# Editing a nanobody against an archaeal winged helix-turn-helix regulator

The target is a winged helix-turn-helix transcriptional regulator from Archaea.

Target sequence: MIIKKVKIFKALSDETRLKILSYLLEHDYCACDFASLTAKDQTTISKHLKVLVEAGLLKYEKHGRNIIYSISDSATTQLLQTFGIGDIKICHENAPSCCACKVDNGKINEKC

Starting nanobody, numbered sequentially along the chain: EVQLVESGGGLVQAGGSLRLSCVASGIIISRYSMAWYRQPPGNERDWVATIVRGHIDYADSVKGRFTVSRDNAKNTLYLQMNSLEPEDTATYYCWDFRNDIWGQGTLVTVSS

Predicted structure:
């Protein structure tokens, strides 16, 4: 259905939501993890997660006080990988595996 | 193929302890949300505990008595059950949320 496809494309058209999806391609997460991973407040994160769930890209389960998120199925995983979402390098000060390679006039910055 | 195999169940007297194991193959358990559920005889499956990354949560009925842990080198999830009560009698299952895969279960019987 074309309406469902429009929802998916709208859900993908946001930098924060792409970051959330890239994290979830590698691991499952609690909703509480994303505030620090994305440097956004929890209210903003909840809105983004709702958009991704409504688009059928994520599923969730409530266990105790935590809401656990995962990619909805293997077909969705393949779709996101085809778009290169798994190759997104997320670089911010709170990302321990991130290497911020600043390119100044074609040179790689030593801060990496 | 993803497989989960529970073991360690048996007959134990009230106040006793058991440790359940869930050996996983086809997935890396440190990446995913793993959970323990239990199904008392003639009843629905009830959530027991969840581990996702560094977050662990327990059902109120087992908090303080049960402990979830994992050994990433053995790809094994554990449930340490202490101070067992007859109400803990159930078949215990581990669950992989990402793939929606259940183990076969291991029976725990707590006698008064």
């Amino acid at each position: 259905m074309i309406i469902k496809k429009v929802k998916i494309f709208k859900a993908l058209s946001d930098e924060t939501r792409l970051k959330i999806l890239s994290y979830l391609l590698e691991h499952d997460y609690c909703a509480c993890d994303f505030a620090s991973l994305t440097a956004k407040d929890q209210t903003t994160i909840s809105k983004h997660l709702k958009v991704l769930v409504e688009a059928g890209l994520l599923k969730y389960e409530k266990h105790g006080r935590n809401i656990i998120y995962s990619i909805s199925d293997s077909a969705t995983t393949q779709l996101l990988q085809t778009f290169g979402i798994g190759d997104i390098k997320i670089c911010h000060e709170n990302a321990p595996s991130c290497c911020a390679c600043k390119v100044d006039n074609g040179k790689i910055n030593e801060k990496c | 193929e993803v497989q989960l195999v529970e073991s360690g169940g048996g007959l134990v007297q009230a106040g006793g302890s058991l440790r359940l194991s869930c050996v996983a193959s086809g997935i890396i358990i440190s990446r995913y949300s793993m959970a323990w559920y239990r199904q008392p005889p003639g009843n629905e499956r009830d959530w027991v505990a969840t581990i996702v990354r560094g977050h662990i949560d327990y059902a109120d009925s087992v908090k303080g008595r049960f402990t979830v842990s994992r050994d990433n080198a053995k790809n094994t999830l554990y449930l340490q059950m202490n101070s067992l009560e007859p109400e803990d009698t159930a078949t215990y299952y581990c669950w992989d949320f990402r793939n929606d895969i259940w183990g076969q279960g291991t029976l725990v019987t707590v006698s008064s």

All structures and changes in binding here are computed, not measured.

## 1. T50L and F97H

With T50L and F97H, the binder likely ranks far below the starting design, which remains the incumbent. Originally, binder Thr50 in CDR2 hydrogen-bonds to target His63, and binder Phe97 in CDR3 lies across target strand residues 59–61 and 68–70. The edited binder cannot be placed reliably, so damage to either contact is only a guess.

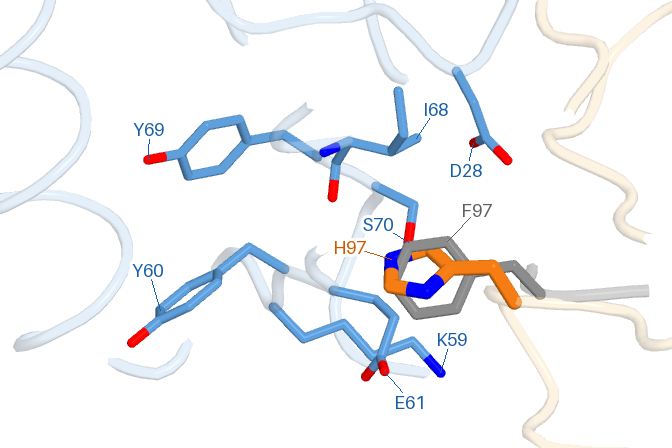
F97H, with the old side chain in gray, the new in orange, and target residues including Lys59, Ile68 and Ser70 in blue. The close-ups each come from a single predicted structure, whose polar contacts are dashed; the description keeps to bonds found in a majority of the models.

## 2. D57F and F97L

Predicted binding after D57F and F97L improves, and both edits carry forward. Binder position 57 trades a salt bridge with target Arg65 and nearby hydrogen bonds for packing against target Cys30, Asn66 and Ile68. Binder Leu97 touches less than phenylalanine does, but keeps target Ile68, Ser70 and its backbone hydrogen bond to Lys59. The new hydrophobic packing may help, though neither edit is tested alone.

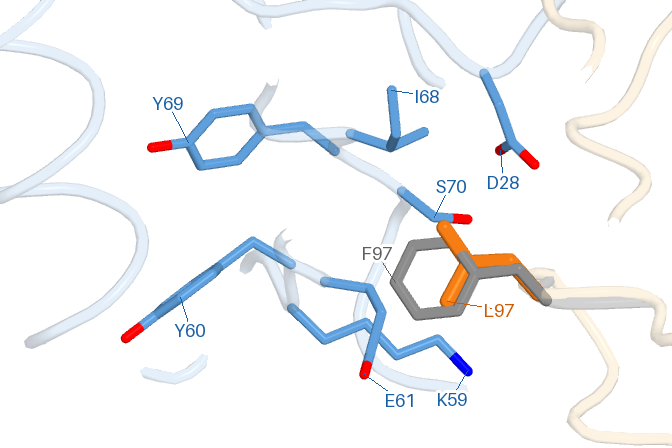
F97L beside target Lys59, Glu61, Ile68 and Ser70.

## 3. S33V and F57Y

Modelled affinity after S33V and F57Y stands far below the incumbent's. Binder Val33 in CDR1 holds on to target Asp28 and also reaches Ile68. Binder Tyr57 loses target Cys30 and Ile68, keeping only Asn66. Its hydroxyl may suit that nonpolar patch poorly, or the valine may crowd it.

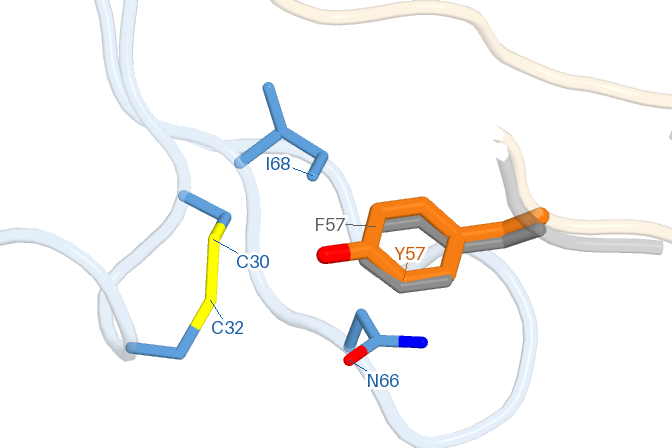
F57Y near target Cys30, Asn66 and Ile68.

## 4. F57L and L97I

Modelling suggests that, upon F57L and L97I, the binder loses a great deal of affinity. Binder Leu57 no longer reaches target Cys30 or Ile68, and binder Ile97 keeps its backbone bond but loses its packing against target Ile68 and Ser70. Both positions stay hydrophobic, so shape probably matters too.

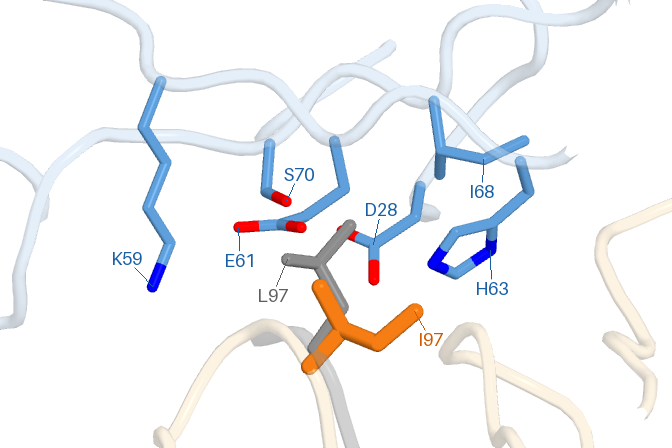
L97I facing target Lys59, Ile68 and Ser70.

## 5. S30E and D100E

The S30E and D100E variant is predicted to be a stronger binder, and becomes the incumbent. Binder Asp100 only grazes target Lys59, whereas glutamate, one methylene longer, packs against it and forms a salt bridge. Binder Tyr37 and Trp95 also gain hydrogen bonds to target Glu61. Binder position 30 still just brushes target His27, making D100E the likelier, though unproven, contributor.

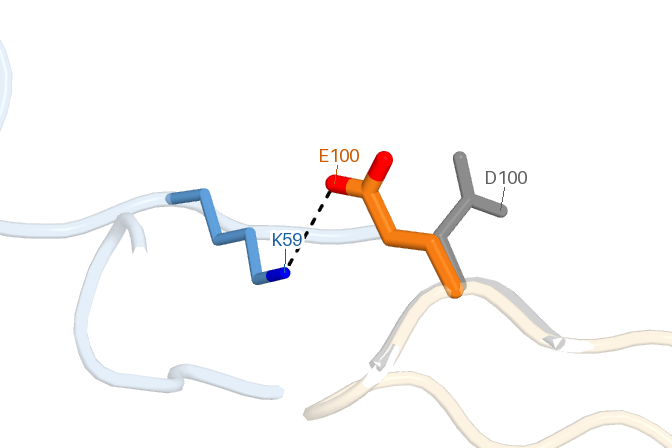
D100E beside target Lys59, with the old binder overlaid on the new pose.

## 6. S33H

Under S33H, computed affinity goes down sharply. Binder His33 retains the contacts with target Asp28, adds packing against His63 and Ile68, and hydrogen-bonds to His63. Those gains do not explain the loss, but the ring may be too bulky for this spot.

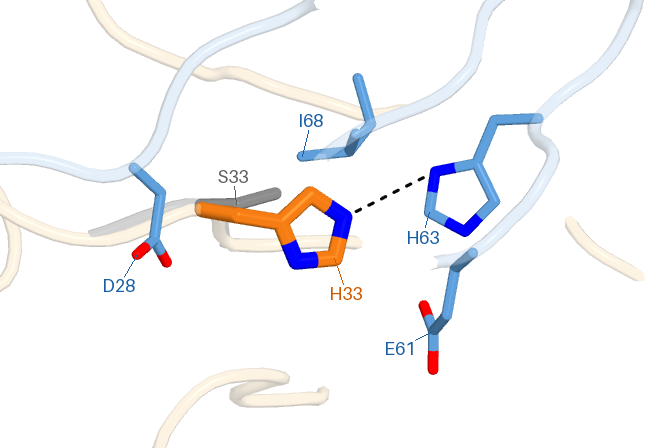
S33H among target Asp28, His63 and Ile68.

## 7. Y58A

With Y58A, the binder likely ranks alongside the incumbent, and the edit is not kept. Neither side chain at this CDR2 position contacts the target consistently, which may be why the ring is dispensable.

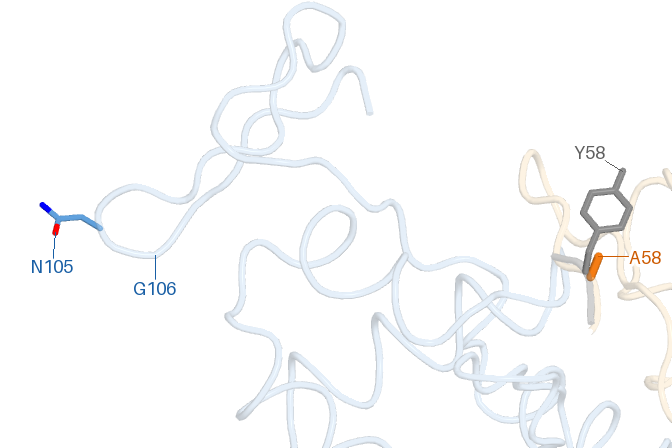
Y58A shown with target Asn105 and Gly106.

## 8. S33K and R53K

Predicted binding after S33K and R53K deteriorates badly. In the incumbent, binder Ser33 sits against target Asp28, while binder Arg53 hydrogen-bonds to target His27 and rests against it and Tyr29. No trustworthy pose emerges for the variant, so the contacts cannot show which lysine is at fault.

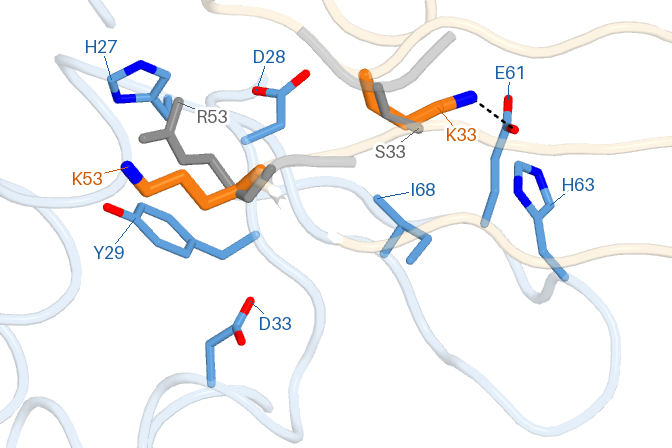
S33K and R53K with target His27, Asp28 and Tyr29.

## 9. T50Q and R53I

Expected affinity after T50Q and R53I stands below the incumbent's. Binder Gln50 hydrogen-bonds to target Glu61 and His63 but gives up threonine's packing against His63. Binder Ile53 still touches target His27 and Tyr29, yet cannot supply arginine's hydrogen bond. Binder Trp47, Phe57 and Leu97 also lose packing, so the cost may be spread out.

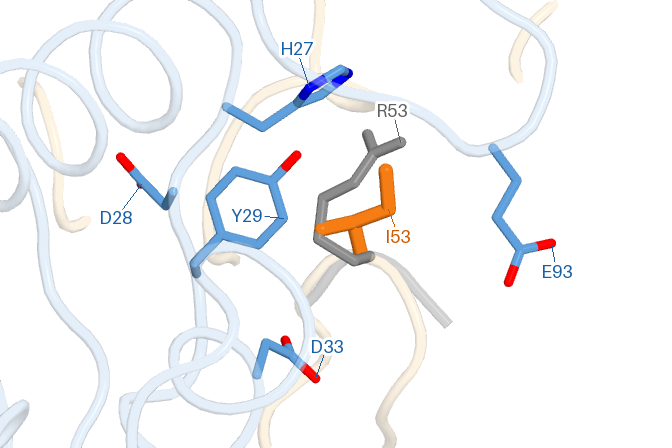
R53I beside target His27 and Tyr29.

## 10. T50L and R53H

Modelling suggests that, upon T50L and R53H, the binder loses much of its affinity. As in design 1, which also contains T50L, there is no dependable pose. Leucine lacks a hydroxyl to offer target His63, making it a suspect, but it never appears alone.

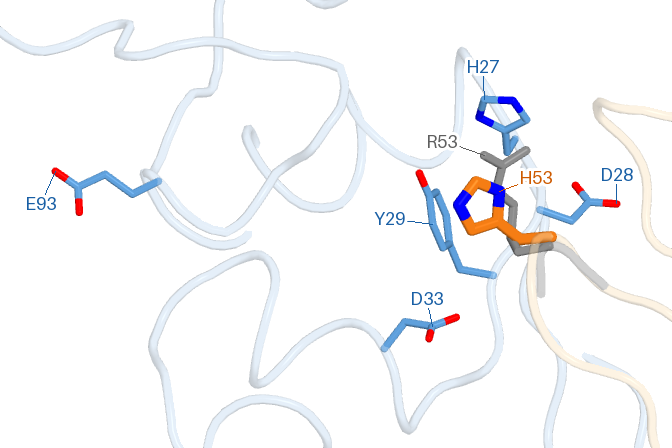
R53H with target His27, Tyr29 and Asp33.

## 11. R53S and L97V

The R53S and L97V variant is predicted to bind far more weakly than the incumbent. Binder Ser53 gains a hydrogen bond to target Asp33 but loses His27. Binder Val97 loses packing against target Lys59, Ile68 and Ser70. This echoes isoleucine in design 4 and hints that beta-branched residues fit these strands poorly.

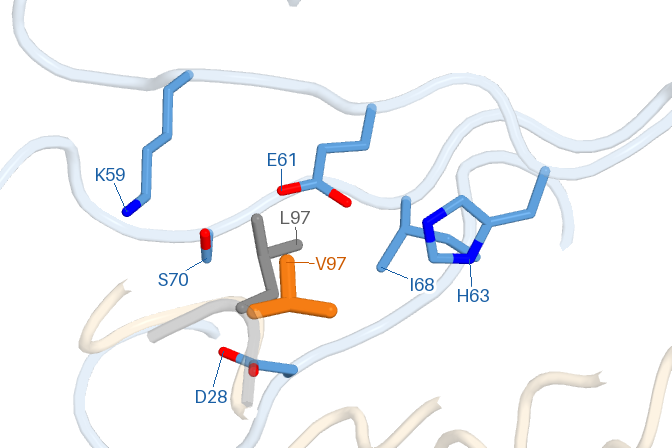
L97V facing target Lys59, Glu61, Ile68 and Ser70.

## 12. S33T and W95H

Under S33T and W95H, modelled affinity goes down. Binder Thr33 adds a hydrogen bond to target Asp28 and touches Ile68. In CDR3, however, binder His95 hardly reaches target Glu61, which tryptophan both packs against and hydrogen-bonds to. The smaller ring or the extra methyl at 33 could be responsible.

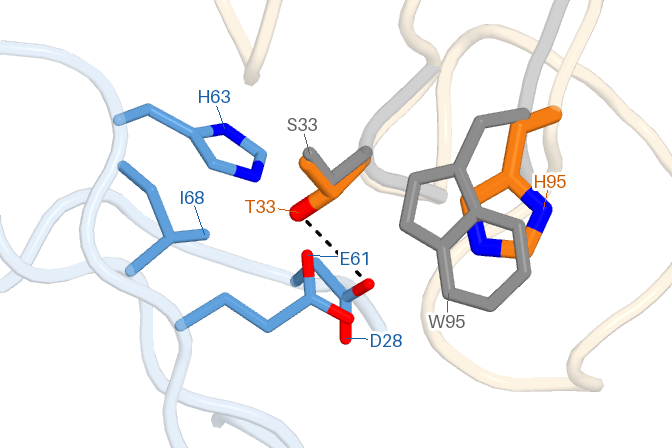
S33T and W95H near target Asp28, Glu61 and Ile68.

## 13. S33Q and W95F

With S33Q and W95F, the binder likely ranks far below the incumbent. Its placement is too uncertain to read contacts from. Chemically, glutamine adds bulk beside target Asp28, and phenylalanine lacks the ring NH that tryptophan can donate to target Glu61.

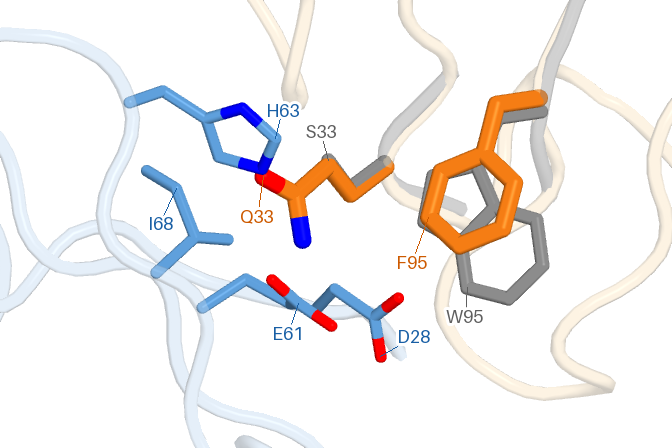
S33Q and W95F with target Asp28, Glu61 and His63.

## 14. R31L and I56S

Predicted binding after R31L and I56S remains comparable, so the incumbent stays. Binder Leu31 preserves arginine's packing against target His27 and the main-chain hydrogen bond with Asp28, which needs no particular side chain. Binder position 56 has no persistent target contact before or after.

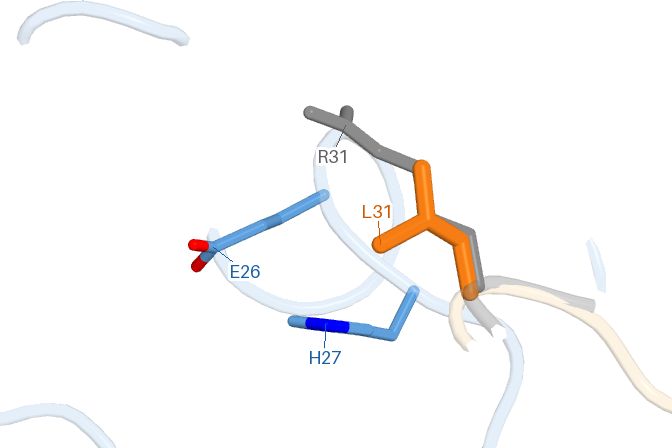
R31L beside target Glu26 and His27.

## 15. Y32H

Computed affinity after Y32H stands above the incumbent's, and the edit carries forward. Binder Tyr32 in CDR1 packs against target Asp28, whereas histidine only skims it. Elsewhere, binder His55 gains packing against target Asp33, and binder Arg98 trades contact with target Ile71 for a hydrogen bond to the Leu25 backbone. The benefit may be indirect, but the contacts do not settle it, especially as binder Asp96 now sits near the like-charged target Asp28.

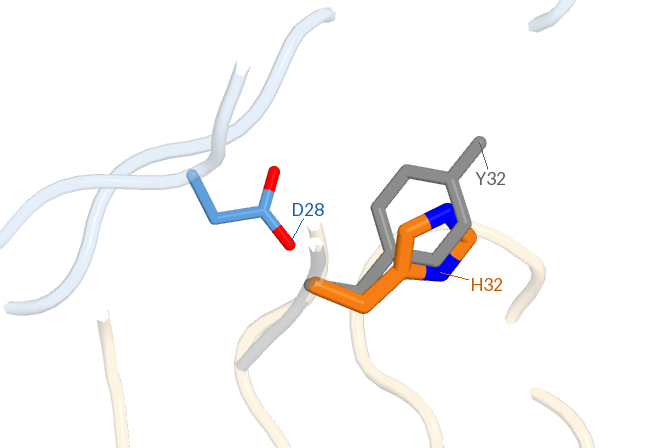
Y32H next to target Asp28.

## 16. S33A

Modelling suggests that, upon S33A, the binder retains its affinity, and the incumbent keeps serine. Binder Ala33 makes the same backbone hydrogen bond and packing contact with target Asp28. Small size therefore seems to matter more here than the hydroxyl.

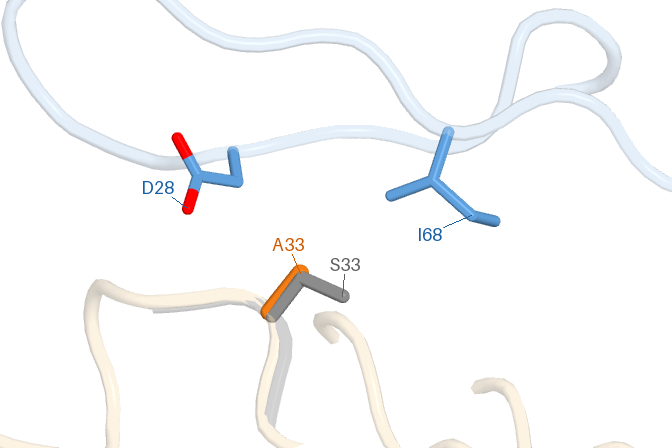
S33A near target Asp28 and Ile68.

## 17. A35Q and V52Q

The A35Q and V52Q variant is expected to be a much weaker binder than the incumbent. Binder Gln35 gains a hydrogen bond to target Glu61. Binder Gln52 keeps valine's packing partners and bonds to the target backbone at Asp28 and Cys30. However, hydrogen bonds from binder Tyr37 to target His63 and from binder Arg53 to target His27 disappear. The larger polar side chains may displace their neighbours or be costly to bury.

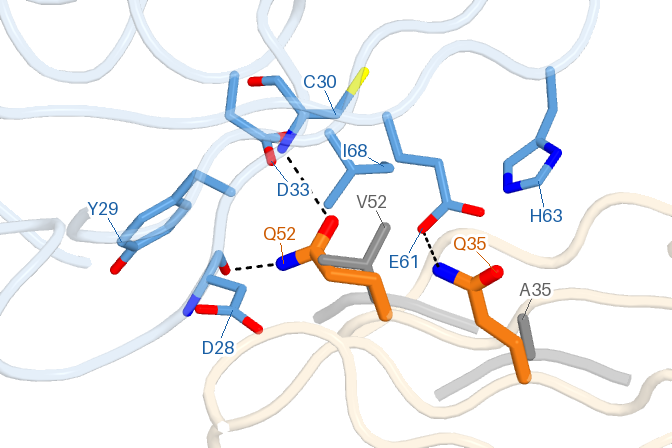
A35Q and V52Q with target Asp28, Tyr29, Cys30 and Glu61.

## What the predictions favor

The best design combines S30E, Y32H, D57F, F97L and D100E. It is predicted to bind far better than the start, with a confidently modelled interface.

Final sequence: EVQLVESGGGLVQAGGSLRLSCVASGIIIERHSMAWYRQPPGNERDWVATIVRGHIFYADSVKGRFTVSRDNAKNTLYLQMNSLEPEDTATYYCWDLRNEIWGQGTLVTVSS

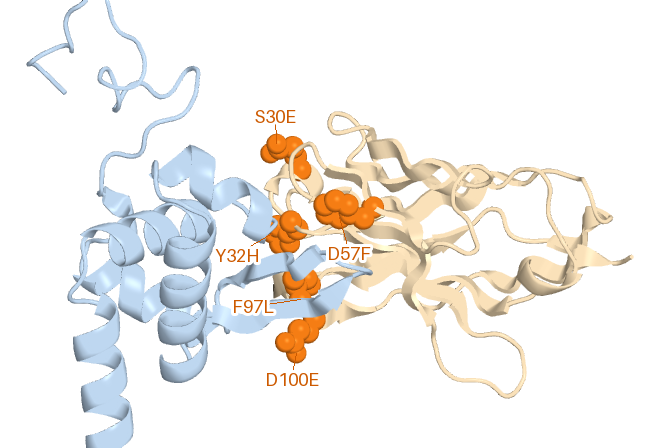
The final complex, with the target in pale blue, the binder in pale orange and the changed side chains as orange spheres.

The predictions favor well-fitted hydrophobic side chains around target Ile68, supplied by binder Val52, Phe57 and Leu97. Polar contacts surround them: binder Tyr37 and Thr50 hydrogen-bond to target His63, binder Trp95 to target Glu61, binder Arg53 to target His27, and binder His55 to target Asp33. Long charged side chains provide the salt bridges, from binder Arg98 to target Asp28 and from binder Glu100 to target Lys59.

On the binder, they also favor serine or alanine at 33 and histidine over tyrosine at 32, while 31, 56 and 58 tolerate the edits tried. Avoid bulk at 33. On the weaker evidence of paired edits, also avoid beta branching at 97, smaller rings at 95, glutamines at 35 and 52, and replacing Thr50, Arg53 or Phe57.